# Side-chain requirements for binding a DinB-like protein

The chemical problem at this site is one of mixed character. On the target, a DinB-like domain-containing protein from an Acidobacteriota bacterium, aromatic and aliphatic side chains lie among arginines, histidines and glutamates. A binder must cover the nonpolar surface while accommodating polar groups that would otherwise be satisfied by water.

Target sequence: MKRILATIAAVIFLGTCACHAQDGNPVSAQLKGSWANIRDLLTKMADKMPDENYRFKPTPELQDFGQRMAHVITFSMRACSQVKGEQKNLSFSATPTKAEVAAAMKQANDECDSVFNSLTDADLQKMINAGRGGQRSEFALLEGLVLEHSQEVYGYSAVYLRLKGIVPPSSERNER

The starting design is a helical minibinder of 75 residues: SEDEELVELYRSNFDAADEFIKKNNLPAKNPRFDSILRAASKSSDPSALSSYFSQIQELIDLFVGGDKFIDFLFD

In silico complex, binder last:
């Protein structure tokens, strides 16, 4: 027990000194970069899919392309607004069009940009009421419900593009 | 750890999903609800849990609309 307390105190002091010696927020900077990347990929994906393909389903049991975009937009808007202490939601028709998706994606991207662009490493430990998720850190909400979720939806939706003969944005760069 | 925190978040979200699915009698409409929830209950990998959660969200959206589950989850 006493050795554990000494170890914790030493780590705290070293961490404090390192923070003063380095001007930065390395974890939040990584999350911000990850957001910028997936935000841009999803935006380009929605733009590359022609409006007539927004109803496309690879199988009858799957959501159409517009519904997949609406789903990820809605989650990002809600999670990012909740980090700000707000409860913003976006409404879609049952068959989200390209125009609806473009407008809503801009709003959700602006909301999440405001969160990630001002994010510090200290912010990541702040506790937020995540509704039925209970009290959760900003890290858990942003990494889990925005970043990981957006990556998963992008991966699913890239298959939709390929089935329509469209090269997904992530494949255009060839260095990835 | 950060992985433990993410697992706990997904556990809570799956508990909410299970409650929502039962409230709306969705298992009677598609057996994949139970299959996905069972697979998620056996995993402690955040990436796998993220994938299972995306699958359950998409399946819910087929029957009730995604904004209703999102409102339930974040309320």
């Amino acid at each position: 027990m006493k050795r554990i307390l000494a170890t914790i105190a030493a780590v705290i002091f070293l961490g404090t000194c390192a923070c003063h010696a380095q001007d930065g927020n390395p974890v939040s900077a990584q999350l911000k970069g990850s957001w910028a990347n997936i935000r841009d990929l999803l935006t380009k994906m929605a733009d590359k899919m022609p409006d007539e393909n927004y109803r496309f389903k690879p199988t009858p049991e799957l959501q159409d392309f517009g519904q997949r975009m609406a789903h990820v937009i809605t989650f990002s808007m809600r999670a990012c607004s909740q980090v700000k202490g707000e409860q913003k939601n976006l409404s879609f028709s049952a068959t989200p069009t390209k125009a609806e998706v473009a407008a809503a994606m801009k709003q959700a991207n602006d909301e999440c940009d405001s969160v990630f662009n001002s994010l510090t490493d200290a912010d990541l430990q702040k506790m937020i009421n995540a509704g039925r998720g209970g009290q959760r850190s900003e890290f858990a909400l942003l990494e889990g419900l925005v970043l990981e979720h957006s990556q998963e939806v992008y991966g699913y939706s890239a298959v939709y593009l390929r089935l329509k003969g469209i090269v997904p944005p992530s494949s255009e760069r060839n260095e990835r | 750890s950060e992985d433990e925190e993410l697992v706990e978040l997904y556990r809570s979200n799956f508990d909410a999903a299970d409650e929502f699915i039962k409230k709306n009698n969705l298992p009677a409409k598609n057996p994949r609800f139970d299959s996905i929830l069972r697979a998620a209950s056996k995993s402690s990998d955040p990436s796998a849990l993220s994938s299972y959660f995306s699958q359950i969200q998409e399946l819910i959206d087929l029957f009730v609309g995604g904004d209703k589950f999102i409102d339930f989850l974040f309320d």

Nothing here rests on binding measurements; every structure and every effect is predicted. Each mutant is made from, and compared with, the best design so far, called the incumbent.

## The surroundings of target Arg78 and Arg132

Owing to the combined replacements Glu19Lys, Pro46Phe and Asp71Arg, the predicted complex weakens greatly. In the starting design, binder Glu19 forms a salt bridge with target Arg132 and binder Asp71 forms one with target Arg78, while binder Pro46 only grazes target Glu148. The mutant cannot be placed reliably on the target. Positive charges facing these arginines would plausibly turn attraction into repulsion, but the damage cannot be assigned to any single replacement.

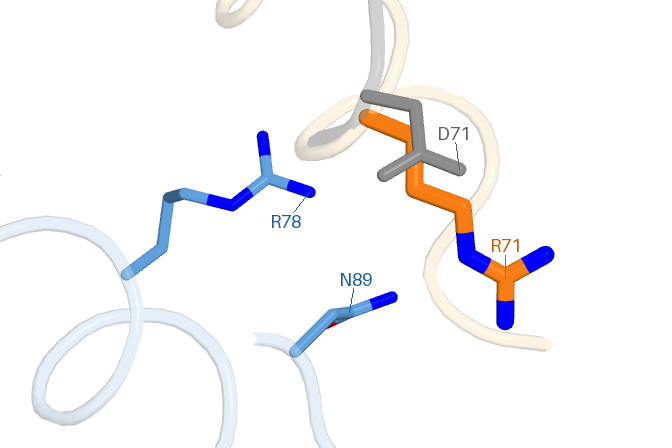
Asp71Arg, overlaid on the earlier pose, near target Arg78 and Asn89, with the old side chain in gray, the new one in orange and target residues in blue. Only one of the repeated predictions is pictured each time, with dashes for its possible hydrogen bonds; only those that persist from model to model count as bonds in the text.

Predicted binding after Asp75Glu is far worse than that of the incumbent. The binder's terminal aspartate makes only marginal contact with target Gly131 and Arg132, and glutamate keeps its charge while adding a methylene group. The mutant nevertheless has no dependable binding geometry, a result that such light contact does not explain.

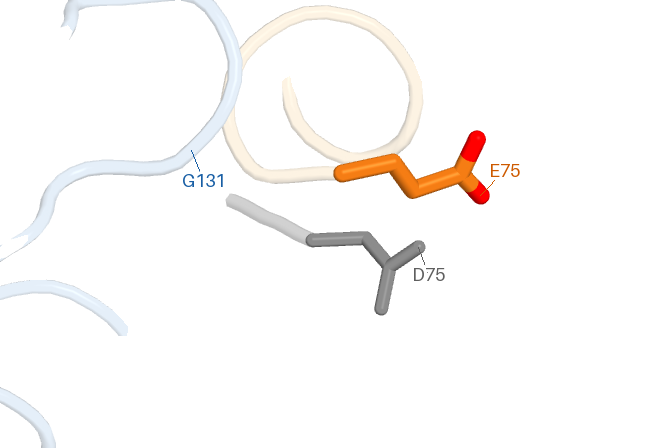
Asp75Glu beside target Gly131.

## The binder's amino terminus

Within the binder, the Glu2Met replacement increases the predicted affinity for the target, and this mutant becomes the incumbent. At the start of the first helix, glutamate rests against target Phe139; methionine keeps that contact and also reaches target Val27. A flexible, uncharged side chain probably suits this nonpolar patch better than a carboxylate, which is costly to strip of water. Distant contacts shift too: binder Ser50 and Ser54 gain hydrogen bonds to target Glu152, while binder Gln57 loses its bond to target His149.

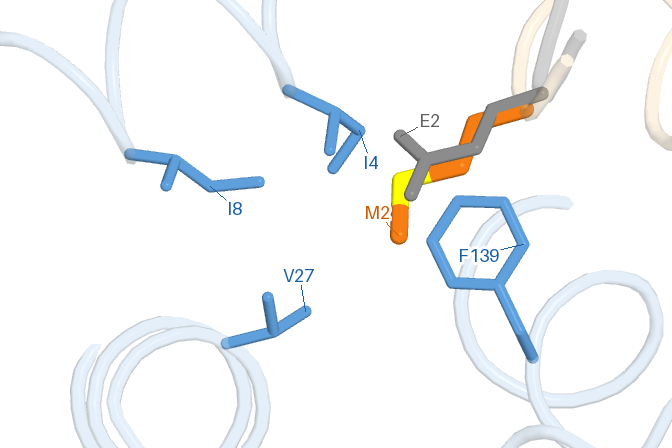
Glu2Met with target Ile4, Ile8, Val27 and Phe139.

Mutant Asp3Met is predicted to be strongly affinity-lowering. Binder Asp3 has no persistent contact with the target, and the methionine mutant yields no trustworthy complex, so the contacts offer no explanation. An aspartate near the start of a helix can stabilize it by complementing the helix dipole, and the loss of that effect is one possibility.

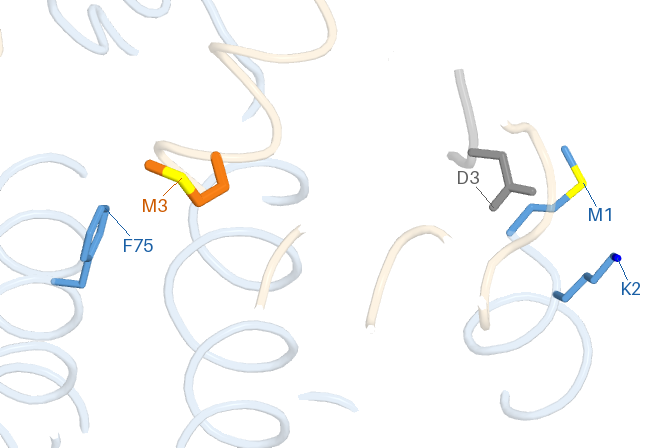
Asp3Met, overlaid on the earlier pose, with target Met1, Lys2 and Phe75.

## Polar and aromatic contacts across the binder

Owing to Glu58Tyr, the modelled complex weakens severely. Glu58, in the binder's third helix, pairs with target Arg68 in a salt bridge and lies against target Leu62. With tyrosine there, no convincing arrangement of the chains emerges. The likely reason is that a bulky neutral ring gives up the charge pairing and is hard to fit into the same space.

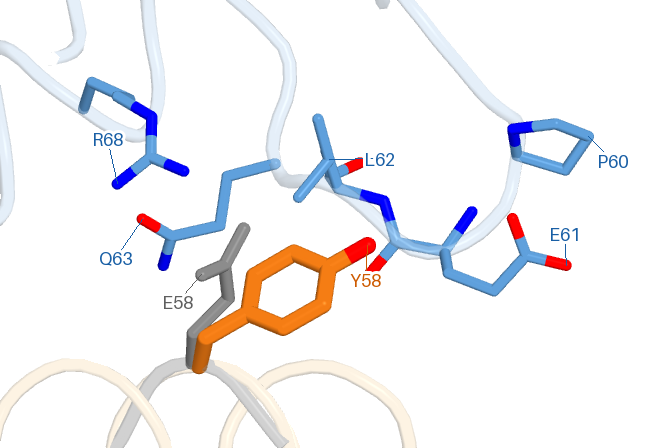
Glu58Tyr, overlaid on the earlier pose, near target Glu61, Leu62, Gln63 and Arg68.

After Glu5Ile, binding is predicted to fall far below that of the incumbent. Glu5, in the binder's first helix, is hydrogen-bonded to target Ser137, and the mutant's position on the target is uncertain. The isoleucine side chain cannot form hydrogen bonds, which suggests that this position needs a polar partner for the serine despite the nonpolar residues nearby.

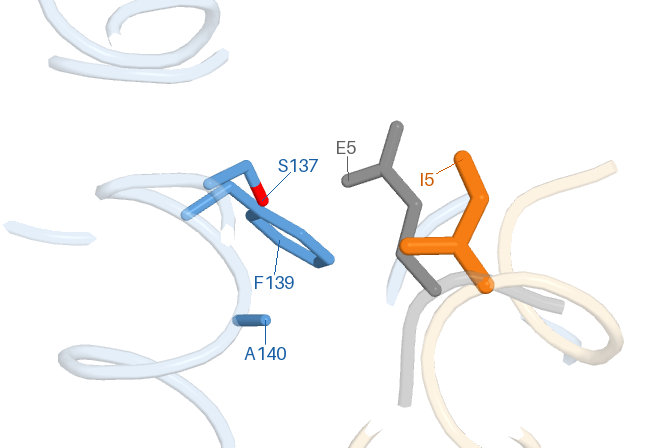
Glu5Ile, overlaid on the earlier pose, near target Ser137, Phe139 and Ala140.

In the binder's fourth helix, Phe72Ile sharply decreases the computed affinity. The phenylalanine lies against target Arg132 and hydrogen-bonds to it through its own backbone; the mutant has no well-defined bound state. Isoleucine could in principle keep the backbone bond, so the loss may reflect the removal of a flat aromatic face, a good partner for arginine, or the strain that a β-branched residue can place on a helix.

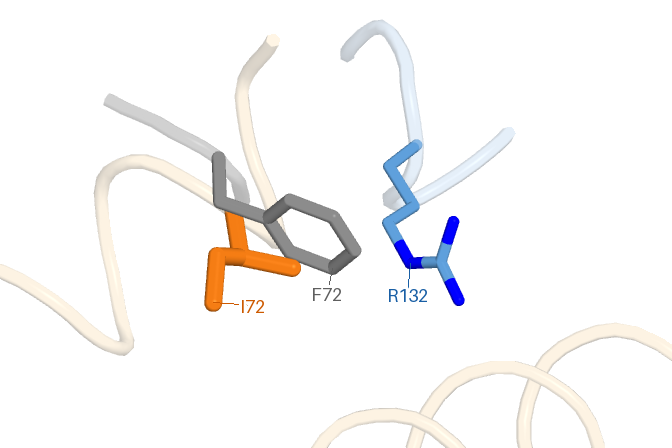
Phe72Ile beside target Arg132.

The mutant combining Met2Gln, Glu8Asp and Asp67Ile is predicted to be markedly affinity-lowering. Binder Met2 had covered target Val27 and Phe139, whereas binder Glu8 and Asp67 only brush target Arg136 and Leu90, respectively. No reliable complex is available to show the new contacts. Returning a polar group to position 2 may contribute, but the replacements are not tested separately.

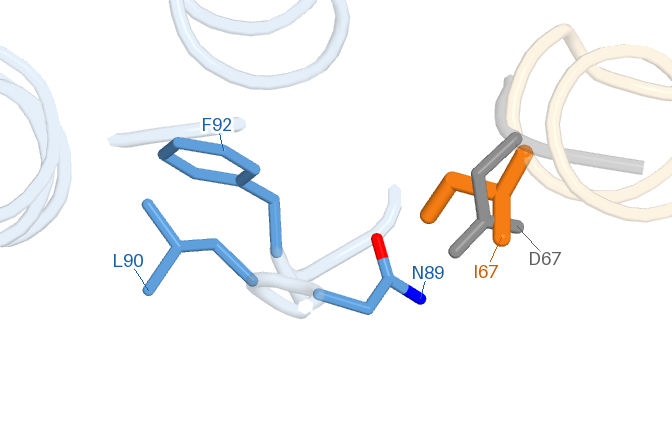
Asp67Ile, overlaid on the earlier pose, near target Asn89, Leu90 and Phe92.

Owing to Glu5Asp, the predicted complex strengthens, and the mutant becomes the incumbent, carrying Met2 and Asp5. Aspartate retains the hydrogen bond to target Ser137, and the only change elsewhere is that binder Glu58 leaves target Leu62, so the contacts do not account for the gain. A shorter side chain may sacrifice less freedom in making the same bond. Together with the isoleucine result, this suggests a preference for a compact hydrogen-bonding group.

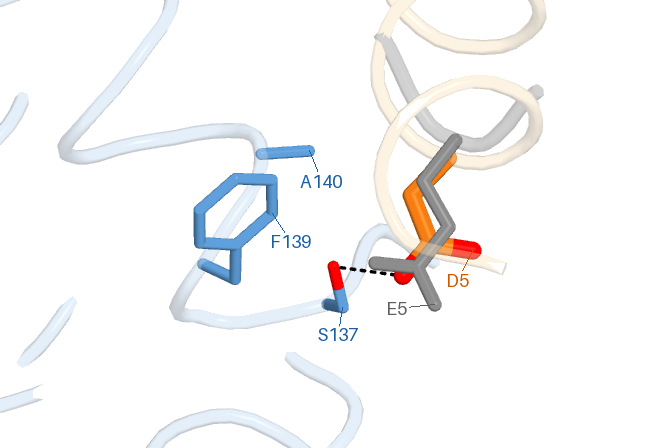
Glu5Asp with target Ser137, Phe139 and Ala140.

With Phe74Lys, expected binding is much poorer than that of the incumbent. Phe74, in the binder's fourth helix, nestles among target Phe75, Arg78, Ala79 and Leu145, and the lysine mutant finds no credible placement. Lysine presumably fills this largely hydrophobic site poorly, while also bringing a positive charge close to the arginine.

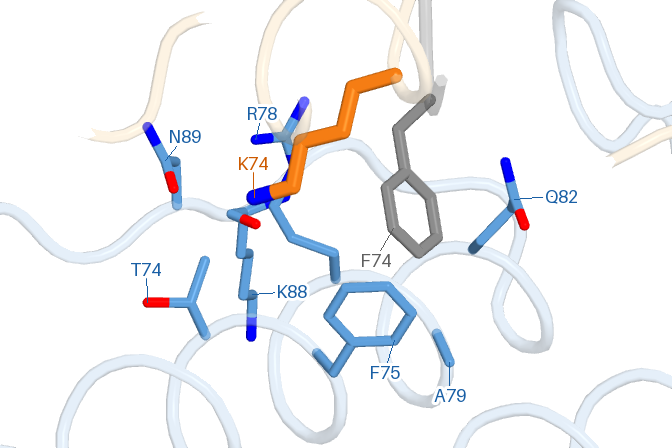
Phe74Lys, overlaid on the earlier pose, near target Phe75, Arg78, Ala79 and Gln82.

## The target segment from Arg132 to Arg136

Ser12Asn leaves the binder's predicted affinity essentially unaltered, and the incumbent is retained. Both side chains, projecting from the first helix, touch target Gly133 and hydrogen-bond to its backbone, but only serine also bonds to target Arg136. Elsewhere, binder Leu6 gains contact with target Ala140 and binder Ala16 loses contact with target Arg132. Either small polar residue seems adequate, perhaps because the bond to the glycine survives.

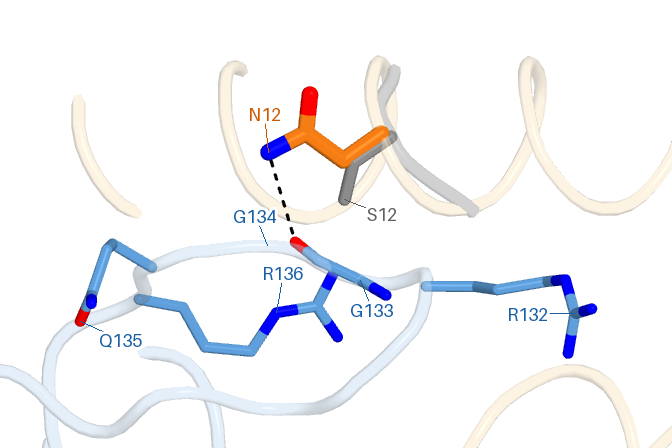
Ser12Asn beside the target segment from Arg132 to Arg136.

Mutant Ala16Asn is computed to be strongly affinity-lowering. One helical turn further along the binder, alanine rests against target Arg132. Asparagine keeps that contact and adds a hydrogen bond to the arginine's backbone, and binder Leu73 also gains a backbone bond there. However, binder Ser50 and Ser54 lose their bonds to target Glu152, and binder Ile70 separates from target His71. The larger residue may shift the binder, making a local gain at the expense of the wider fit; it is also a poorer helix former than alanine.

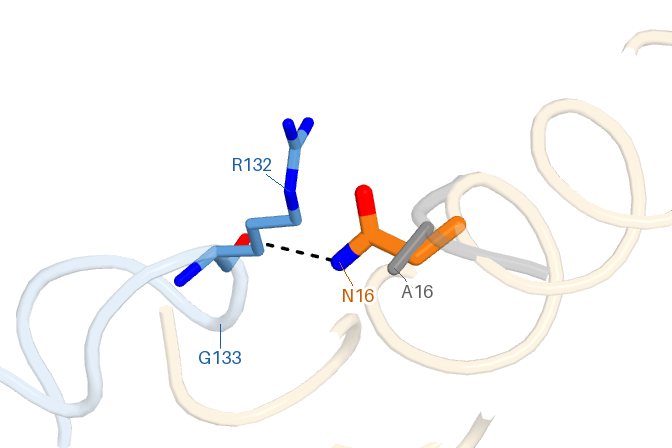
Ala16Asn with target Arg132 and Gly133.

## Target His71 and the surrounding surface

Owing to Asp61Asn, the modelled complex weakens substantially. Asp61, in the binder's third helix, hydrogen-bonds to target Gln63, whereas asparagine merely touches it. Because these side chains are almost identical in shape, the result points to a need for the carboxylate, a stronger hydrogen-bond acceptor than the amide.

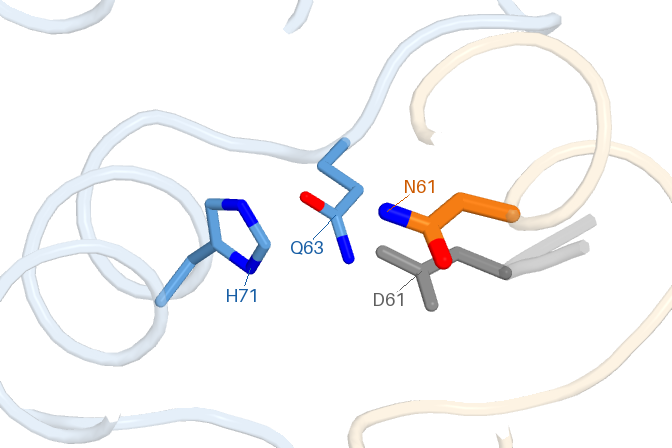
Asp61Asn with target Gln63 and His71.

Predicted binding after Gln57Ser is better than that of the incumbent, so Ser57 is carried forward with Met2 and Asp5. Glutamine at this third-helix position lies against target His71 and Phe75. Serine still touches the phenylalanine and forms a hydrogen bond to the histidine, and its small size may let the helix settle more comfortably. The first helix also adjusts: binder Asp5 gains a salt bridge with target Arg136, while binder Met2 leaves target Val27 and binder Tyr10 loses its bond to target Glu148. The benefit therefore need not be purely local.

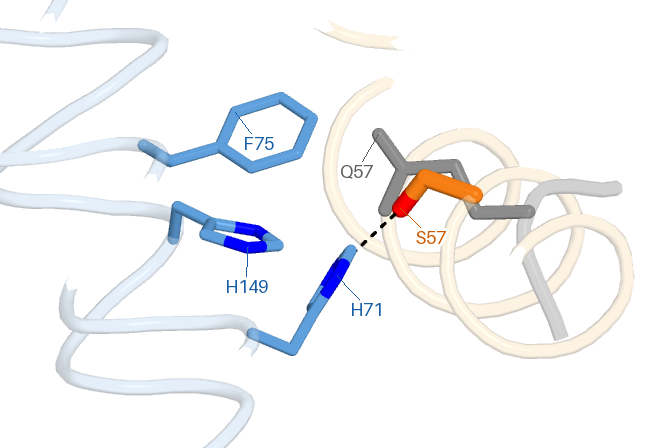
Gln57Ser with target His71, Phe75 and His149.

Together, Ser54Thr, Asp67Asn and Asp71Asn increase the binder's predicted affinity, and all three pass into the new incumbent. Where binder Ser54 touched target Glu152, threonine hydrogen-bonds to that residue and to target His149, and packs against both as well as target Tyr156. In the binder loop, Asn67 exchanges the aspartate's bond to target Ser91 for bonds to target Thr74 and the backbone of target Leu90. Binder Asn71 replaces the salt bridge to target Arg78 with a hydrogen bond and retains a bond to target Asn89, so a negative charge is apparently dispensable there in this combination. Meanwhile, binder Asp5 loses its salt bridge to target Arg136, and binder Asn13 bonds to that arginine. Threonine's extra methyl group and the amides' ability to donate hydrogen bonds are plausible advantages, but their contributions cannot be separated.

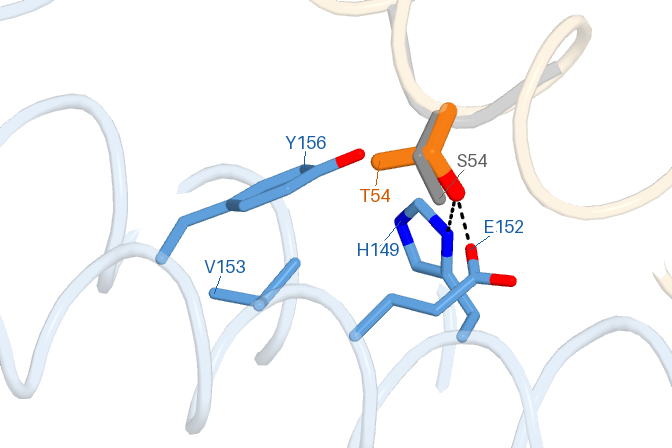
Ser54Thr with target His149, Glu152, Val153 and Tyr156.

Mutant Ser57Gln is predicted to be severely affinity-lowering, and the incumbent stands. The restored glutamine hydrogen-bonds to target His71 and touches target Phe75, as serine does, and additionally presses against the histidine. That hydrogen bond alone therefore cannot explain the preference for serine. Among other shifts, binder Phe53 loses contact with target Leu145, Glu58 with target His71, and Asn13 with target Arg136. Both comparisons at position 57 are consistent with the longer side chain hindering the fit of the helix.

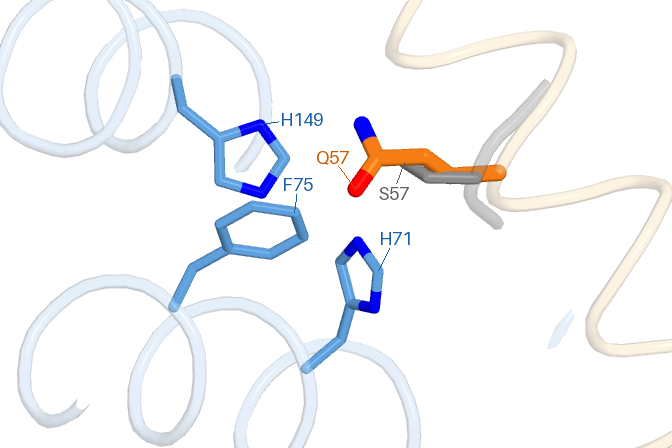
Ser57Gln with target His71, Phe75 and His149.

## The assembled interface

The best design overall carries Glu2Met, Glu5Asp, Ser54Thr, Gln57Ser, Asp67Asn and Asp71Asn. It is predicted to bind far better than the starting design, and its interface is modelled with confidence.

Final sequence: SMDEDLVELYRSNFDAADEFIKKNNLPAKNPRFDSILRAASKSSDPSALSSYFTQISELIDLFVGGNKFINFLFD

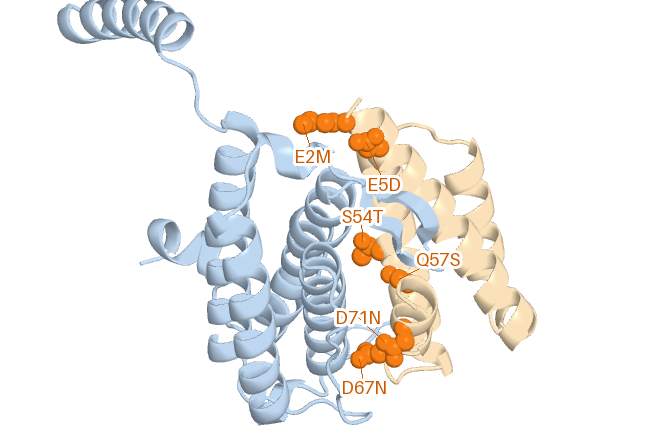
The final complex, with the target in pale blue, the binder in pale orange and the side chains that differ from the start as orange spheres.

The predictions favor a binder that covers the target's nonpolar surface with hydrophobic side chains: methionine at position 2 against Val27 and Phe139, and phenylalanine at position 74 among Phe75, Ala79 and Leu145. Binder Leu6, Leu9, Phe53, Ile70 and Leu73 extend this packing, although their positions are untested. Beside target Arg132, phenylalanine is preferred at position 72 and alanine at position 16.

The favored polar contacts are mostly compact: aspartate at position 5 for target Ser137, serine or asparagine at 12 for target Gly133, and serine at 57 for target His71. Carboxylates are preferred at 58, facing target Arg68, and at 61, near target Gln63 and His71. Thr54, Asn67 and Asn71 in the binder are supported only as a group.

The predictions discourage exchanging the polar contacts at 5 and 58 for hydrophobic or aromatic bulk, placing lysine at 74, enlarging 16 or 57, and probably setting positive charges opposite the target's arginines. They also favor retaining binder Asp3 and Asp75, for reasons that their contacts do not reveal.